# Side-chain changes in an antibody Fv against PqqA binding protein

The target is bacterial PqqA binding protein: MAERLTMEDVPALARHFRLQWEEAQQAWVLLYPEGMVRLSPSAAEIMRRVNGATSVGGIMEELERAFPGADLRPDVMAFLEVAYERGWIRKKGG

The starting Fv, numbered sequentially along each chain: VH: EVQLVQSGAEVKKPGASVKVSCKASGYIFLVLFTHWVRQAPGQGLEWIGGISPFDGFKKYRRKFQGRVTMTADTSTSTVYMELSSLRSEDTAVYYCTRPDGFDDDADLHYWGQGTLVTVSS VL: DVQVTQSPSSLSASVGDRVTITCRSSQSISDRYGKNPLSWYLHKPGKAPQLLIYGASNRASGVPDRFSGSGSGTDFTLTISSLQPEDFATYYCLQDFYYPLTFGQGTKVEIK

Predicted structure:
């Protein structure tokens, strides 16, 4: 059974992945050797906080402070789970 | 399952405004960019703009800049498009649409049922 | 704005025919990483558009394998290998590399 992310996990970009702004597309992109993923503005806000030092819970707190007024946690968790399942991010120490 | 349900048909006079709603159900509302597309009678599909409800980022096609406003109500998982100063050429079916995931491709997978807006004197 | 031109504007075909529709953009929409954000939609009157192909060549979930897409840069193709009765519709391509997003003008596929 595959492991899921917890609030205590510390996510980082997977090896050889990097986050970059693309002027032509006016979007953040996630780059890897075989291609790239263009991120929605909201997905980019989440991924810009994936740094190998901040836990999932910490990322949620930062986003709640930056974007008050809505319950972001289900959406942020769902996004991070998809990113993990697709190999875009990894757990530090995992 | 993801569904996008739009408000019902509207009949408006020139110069009025219309506000079309698009309620999302099923899964993640706030992270995905929601687009609006219309089709006037006898015409093709035309992108109007879009909104990212999470951070409020908006992008509008230039011809609609100044007449269109897109907003979101996160408590009801609903996105709105308001078009003002209506003209007869704004008569169209208006669709909301969004991708099925966070992938970067042009993949507008989910579509609302469409809202007919008729502008007539 | 990137102009996207479909060809042909309309065609008549019979059930079982192979149908090919092209989409040409006024400038390259391939990124430097090999992505082609070009998609194809089927649209019938009174219905919402239906995504068929995304990323130029990937079939959307639930789309029959008779639909295929190809191309890169400025030239893209949708192929229906064996036309079925439910495939009589108008087809649109969409580029999503540059704002504003732009659709082709449409290709109406009619029964012969």
């Amino acid at each position: 059974m595959a492991e899921r992310l917890t609030m205590e996990d510390v996510p980082a970009l997977a090896r050889h992945f990097r986050l970059q702004w693309e002027e032509a597309q006016q979007a953040w992109v996630l780059l890897y050797p075989e291609g790239m993923v263009r991120l929605s503005p909201s997905a980019a806000e989440i991924m810009r906080r994936v740094n190998g030092a901040t836990s999932v819970g910490g990322i949620m707190e930062e986003l709640e402070r930056a974007f008050p007024g809505a319950d972001l946690r289900p959406d942020v968790m769902a996004f991070l789970e998809v990113a993990y399942e697709r190999g875009w991010i990894r757990k530090k120490g995992g | 399952e993801v569904q996008l349900v739009q408000s019902g048909a509207e009949v408006k006079k020139p110069g009025a405004s219309v506000k079309v709603s698009c309620k999302a159900s099923g899964y993640i509302f706030l992270v995905l960019f929601t687009h609006w597309v219309r089709q006037a009678p006898g015409q093709g599909l035309e992108w109007i703009g879009g909104i990212s409800p999470f951070d409020g980022f908006k992008k509008y096609r230039r011809k609609f800049q100044g007449r269109v406003t897109m907003t979101a109500d996160t408590s009801t998982s609903t996105v709105y498009m308001e078009l003002s100063s209506l003209r007869s050429e704004d008569t169209a079916v208006y669709y909301c649409t969004r991708p099925d995931g966070f992938d970067d491709d042009a993949d507008l997978h989910y579509w609302g049922q469409g809202t007919l807006v008729t502008v007539s004197s | 704005d990137v102009q996207v031109t479909q060809s042909p504007s309309s065609l008549s075909a019979s059930v079982g025919d192979r149908v090919t529709i092209t989409c040409r953009s006024s400038q390259s929409i391939s990124d430097r990483y090999g992505k082609n954000p070009l998609s194809w939609y089927l649209h019938k009157p009174g219905k919402a558009p239906q995504l068929l192909i995304y990323g130029a060549s990937n079939r959307a979930s639930g789309v029959p394998d008779r639909f295929s897409g190809s191309g890169s840069g400025t030239d893209f193709t949708l192929t229906i290998s064996s036309l079925q009765p439910e495939d009589f519709a108008t087809y649109y391509c969409l580029q999503d590399f540059y704002y504003p997003l732009t659709f082709g003008q449409g290709t109406k596929v009619e029964i012969k």

All structures and binding effects here are computed rather than measured, and may be mistaken.

## Trial 1: heavy D103G and light F97Y

Heavy D103 forms a salt bridge with target R86, and light F97 rests against target Q25. Does the variant with heavy D103G and light F97Y bind less well than the starting design, our incumbent?

Prediction: Yes, far less well, so the incumbent stays. The variant cannot be placed reliably on the target. Losing the salt bridge is a plausible cause, but the pairing leaves the blame uncertain.

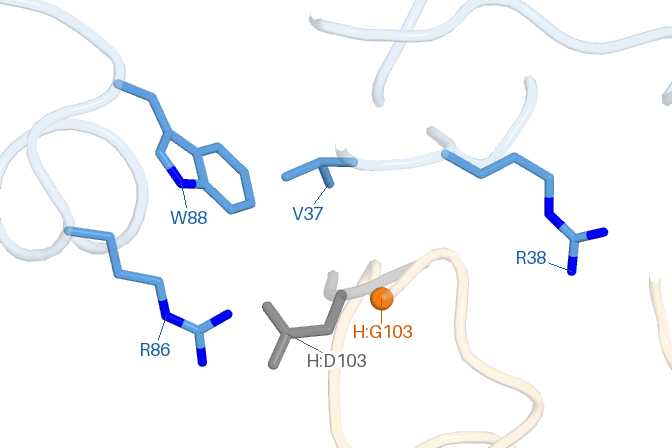
Heavy D103G laid onto the earlier pose near target R38 and R86, with the old side chain gray, the new orange and target residues blue. Dashes in these pictures mark polar contacts in a single prediction; the text follows the consensus of the predictions, so the two can differ.

## Trial 2: heavy L30I and light D31G

Heavy L30 touches target D75 and hydrogen-bonds to it through the backbone, while light D31 meets target M36. Up, down, or flat: where do heavy L30I and light D31G send binding?

Prediction: Down, sharply, and neither is kept. No dependable structure emerges. Isoleucine branches close to the backbone and glycine adds flexibility, so either might unsettle its loop.

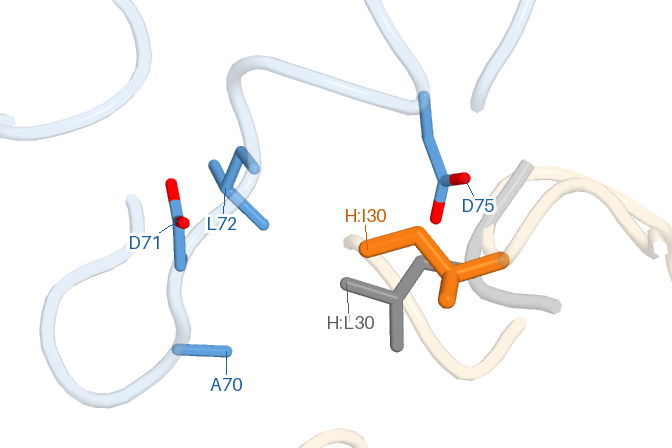
Heavy L30I near target A70, L72 and D75.

## Trial 3: light K35L

Light K35 lies against target M36 and hydrogen-bonds to its backbone. What does light K35L do to affinity?

Prediction: Affinity falls greatly, so lysine stays. The binding arrangement is too uncertain to interpret, although the loop may need a long side chain with a polar tip.

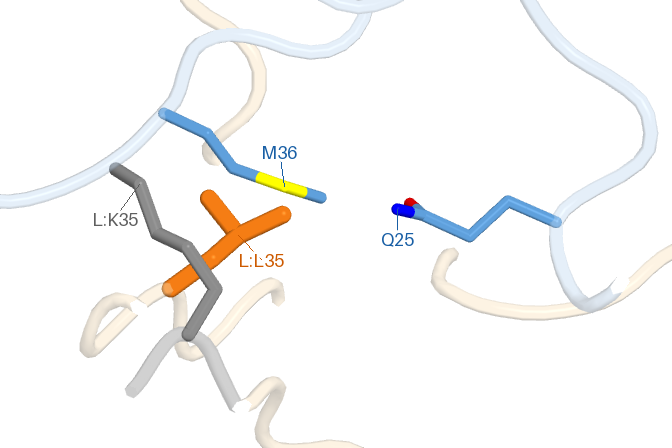
Light K35L near target Q25 and M36.

## Trial 4: heavy I28W

Heavy I28, in CDR-H1, touches D75 and A78 on a target helix. Does the heavy I28W variant bind less well than the incumbent?

Prediction: No, about as well, and the incumbent stays. Tryptophan keeps target A78 and exchanges D75 for V82, apparently shifting contact along the helix without net benefit.

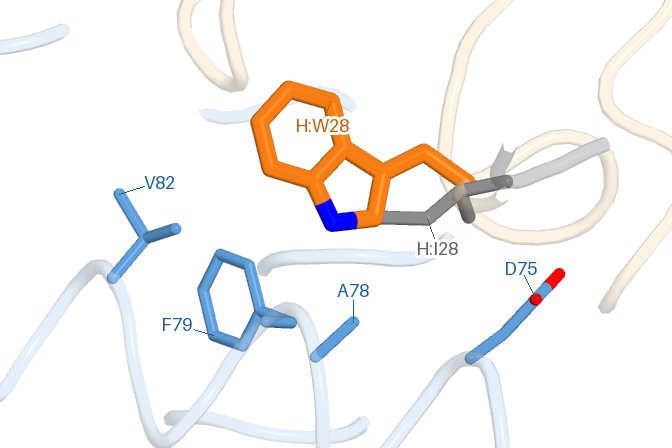
Heavy I28W near target D75, A78 and V82.

## Trial 5: heavy I28W and V31Y

Heavy I28 meets target D75 and A78. Heavy V31 sits among target S42, A43 and D75, its backbone bonded to S40. Does binding go up, go down, or stay flat with heavy I28W and V31Y?

Prediction: Down, by a wide margin, and both are dropped. There is no trustworthy pose. Since heavy I28W alone is neutral, suspicion falls on the tyrosine, which may be too bulky here, at least alongside tryptophan.

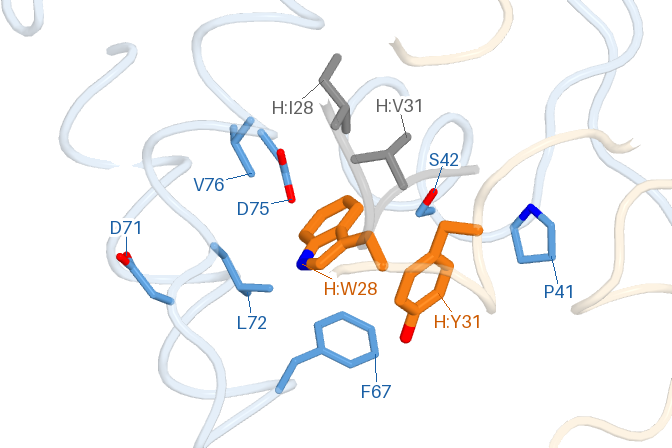
Heavy V31Y and I28W near target S42, L72 and D75.

## Trial 6: heavy I28L and light D31N

Heavy I28 contacts target D75 and A78, and light D31 contacts target M36. How do heavy I28L and light D31N affect affinity?

Prediction: Affinity increases, making this the incumbent. Leucine retains target A78, while asparagine only grazes M36. Elsewhere, heavy S52 and F54 gain hydrogen bonds to target S42, and heavy F102 trades target V82 for A43. The interface may be settling differently, but neither change can take sole credit.

Light K35 also loses its bond to the target M36 backbone, so that bond alone probably does not explain trial 3.

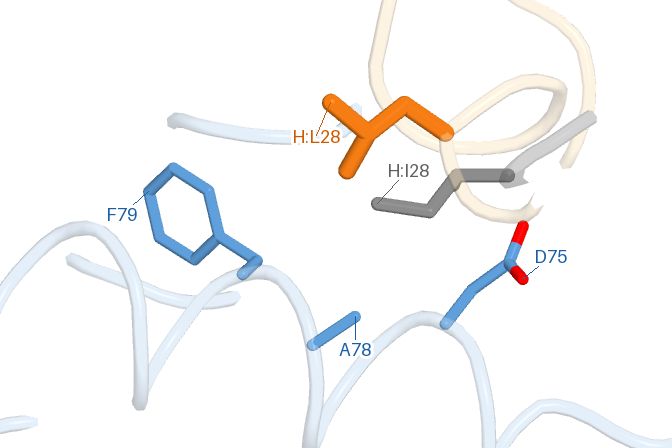
Heavy I28L near target D75, A78 and F79.

## Trial 7: light Y33F

In the incumbent, light Y33 of CDR-L1 leans on L31 in a target strand. Does the light Y33F variant, lacking the hydroxyl, bind less well?

Prediction: No, about equally well, so tyrosine stays. Phenylalanine touches target L31, G35 and M36, but the broader contact brings no clear advantage.

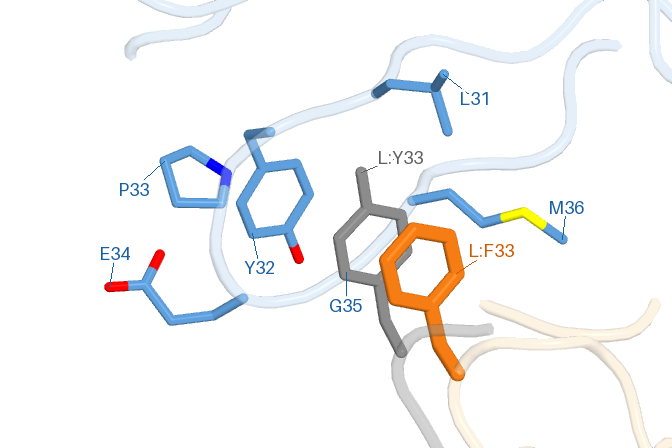
Light Y33F near target L31, G35 and M36.

## Trial 8: heavy F33M

Heavy F33 sits against P41 at the start of a target helix. Up, down, or flat: how does heavy F33M move binding?

Prediction: Up, and methionine joins the incumbent. It touches the same target proline, so the contacts do not explain the gain. A flexible side chain may fit that ring more comfortably.

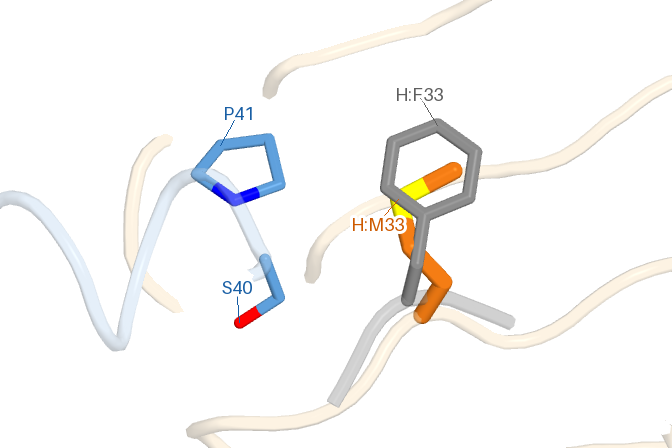
Heavy F33M near target S40 and P41.

## Trial 9: light Y33F

With heavy M33 in place, light Y33 hydrogen-bonds to target E22 and touches L31 and M36. What effect does light Y33F have on affinity?

Prediction: Affinity increases, and the change is kept. The hydrogen bond goes, while the ring lies across target L31, E34, G35 and M36. Nonpolar packing may outweigh the lost bond, though the neutral result in trial 7 suggests that the benefit depends on the surrounding design.

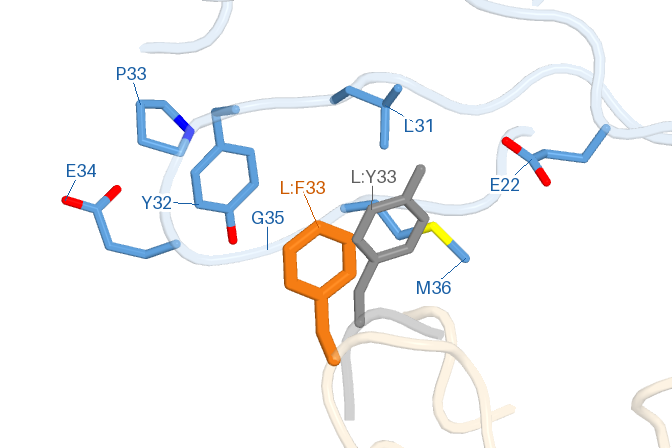
Light Y33F near target E22, L31, E34 and M36.

## Trial 10: heavy F54L and light P37Y

Heavy F54 touches target S42 and a hydrophobic patch of I46, L63, F67, L72 and V76. Light P37 has no consistent target partner. Does the variant with heavy F54L and light P37Y bind less well than the incumbent?

Prediction: No, it binds better, and both changes carry forward. Leucine keeps target S42, F67 and L72 and bonds to S42 through its backbone. Tyrosine reaches target Q25 and R38, and heavy D55 gains a bond to the target S42 backbone. The added contacts may offset reduced coverage of the patch, but the individual contributions are unresolved.

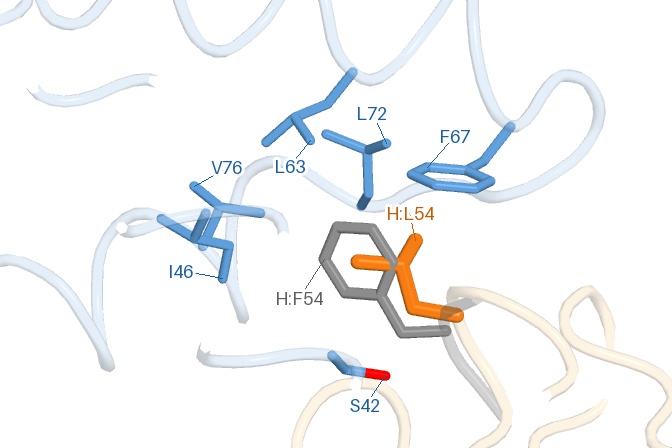
Heavy F54L near target S42, I46, F67 and L72.

## Trial 11: light F97Y

Light F97, in CDR-L3, rests on target A24 and Q25. Is binding up, down, or flat with light F97Y?

Prediction: Flat, so the incumbent stands. Tyrosine has the same partners, and its hydroxyl seems to add little. This points to heavy D103G as the likelier cause of the loss in trial 1.

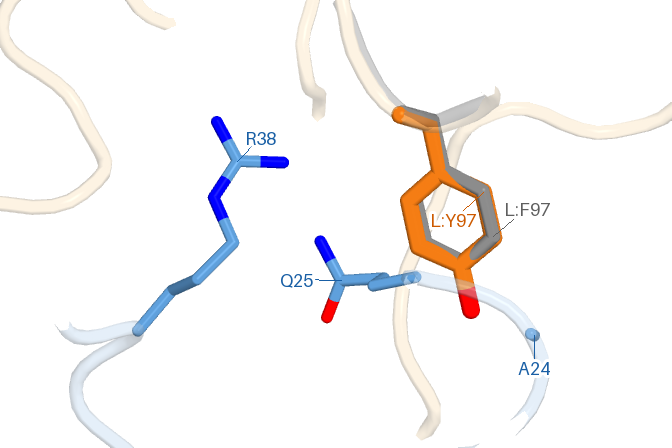
Light F97Y near target A24, Q25 and R38.

## Trial 12: heavy P53L

Heavy P53, in CDR-H2, only brushes target S42. How does affinity respond to heavy P53L?

Prediction: There is no discernible effect, and proline stays. Leucine is just as peripheral. Heavy L28 and V31 gain contact with target F79, while hydrogen bonds from heavy L28 to target D75 and from heavy D55 to the target S42 backbone disappear. Such shifts may cancel.

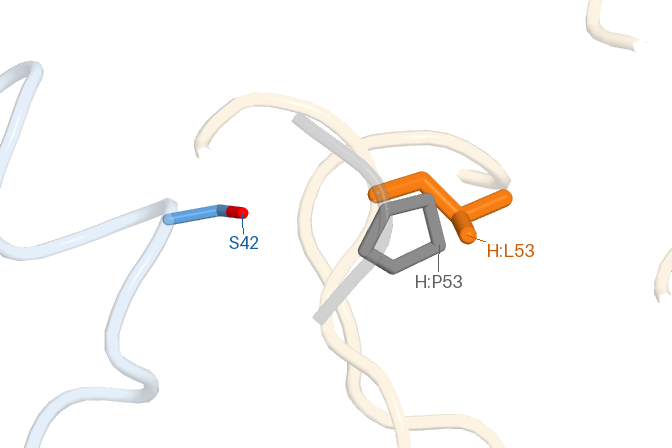
Heavy P53L near target S42.

## Trial 13: heavy S52L

Heavy S52 touches target P41 and hydrogen-bonds to the backbone and side chain of target S42. Does the heavy S52L variant bind less well than the incumbent?

Prediction: Yes, much less well, so serine stays. Leucine touches target P41 and S42 but cannot supply those bonds. Heavy M33 also loses target P41, and heavy V31 swaps its backbone bond from target S40 to S42. A small polar residue probably lets the loops sit close to this helix end.

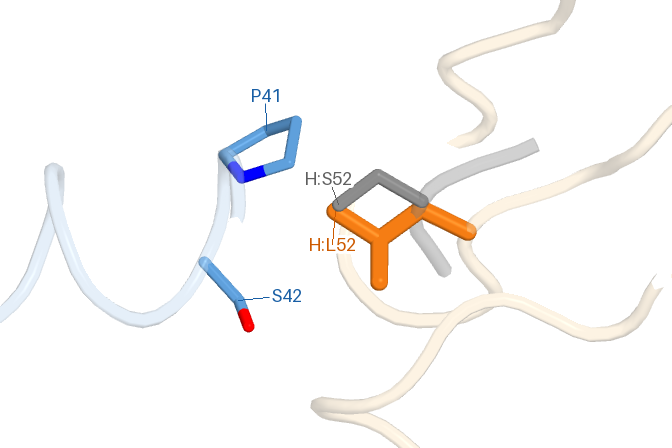
Heavy S52L near target P41 and S42.

## Trial 14: heavy L28H and light R32H

Heavy L28 bonds through its backbone to target D75, and light R32 forms a salt bridge with target E22. Up, down, or flat: what do heavy L28H and light R32H do to binding?

Prediction: Flat, and neither is adopted. Heavy H28 scarcely reaches target D75, while light H32 hydrogen-bonds to target E22. That bond, with new contacts from heavy V31 to target I46 and F79, may compensate for the losses.

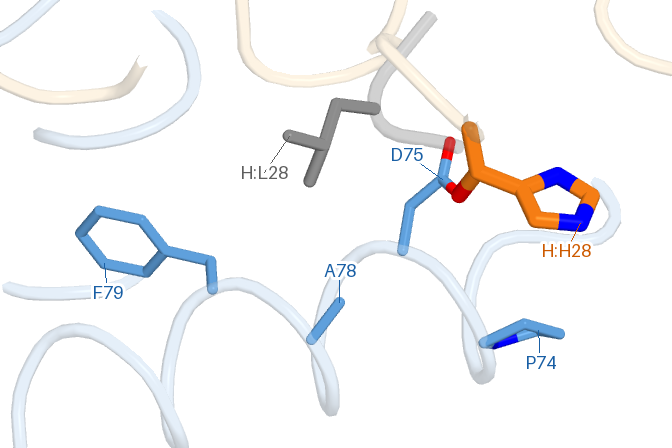
Heavy L28H near target D75, A78 and F79.

## Trial 15: heavy S52Q and light F97Q

Heavy S52 meets target P41 and bonds to S42, while light F97 covers target A24 and Q25. What happens to affinity with heavy S52Q and light F97Q?

Prediction: Affinity drops steeply, and the incumbent holds. Heavy Q52 bonds to target S40 and S42, but heavy D55 loses its grip on target P41 and S42. Light Q97 keeps target Q25, loses A24 and gains a backbone bond to R38. As with leucine, extra bulk at heavy position 52 may disturb its neighbors, although the light change could also contribute.

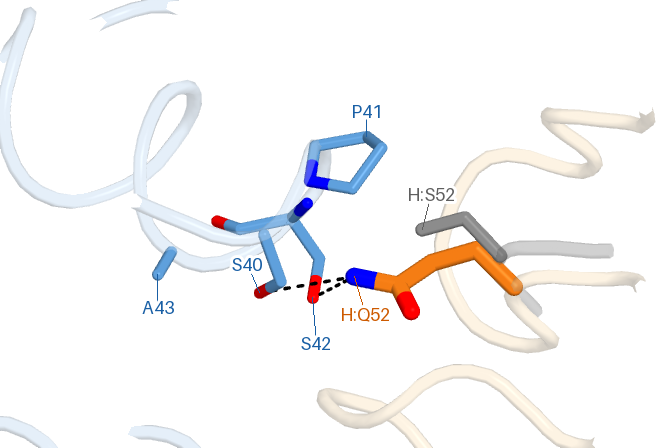
Heavy S52Q near target S40, P41 and S42.

## What this target wants

The best design comes from trial 10 and is predicted to bind far better than the start. It carries heavy I28L, F33M and F54L with light D31N, Y33F and P37Y.

Its sequence: VH: EVQLVQSGAEVKKPGASVKVSCKASGYLFLVLMTHWVRQAPGQGLEWIGGISPLDGFKKYRRKFQGRVTMTADTSTSTVYMELSSLRSEDTAVYYCTRPDGFDDDADLHYWGQGTLVTVSS VL: DVQVTQSPSSLSASVGDRVTITCRSSQSISNRFGKNYLSWYLHKPGKAPQLLIYGASNRASGVPDRFSGSGSGTDFTLTISSLQPEDFATYYCLQDFYYPLTFGQGTKVEIK

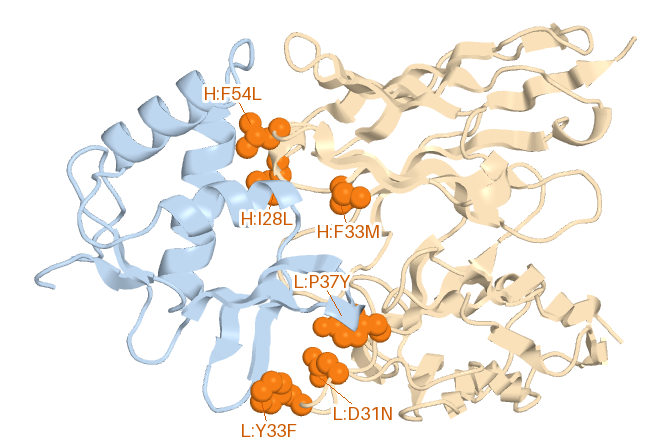
The final complex, with the target pale blue, the binder pale orange and side chains that differ from the start as orange spheres.

Around target P41 and S42, the predictions favor a close fit: a small hydrogen-bonding serine at heavy 52, methionine over phenylalanine at heavy 33, and probably a compact residue at heavy 31. Hydrophobic heavy L54 meets target F67 and L72, and heavy F102 meets target F79, V82 and W88. Acidic heavy D103, opposite target R86, appears worth preserving.

On the light chain, they favor phenylalanine at 33 against target L31 and M36 in this background, and lysine over leucine at 35. Light Y37, tested only in a pair, joins light D96 at target R38. Light 97 accepts either phenylalanine or tyrosine, and heavy 28 and 53 also tolerate change.

The predictions argue against enlarging heavy S52 or making light K35 hydrophobic and, less directly, against a bulky ring at heavy 31 or glycine at heavy 103.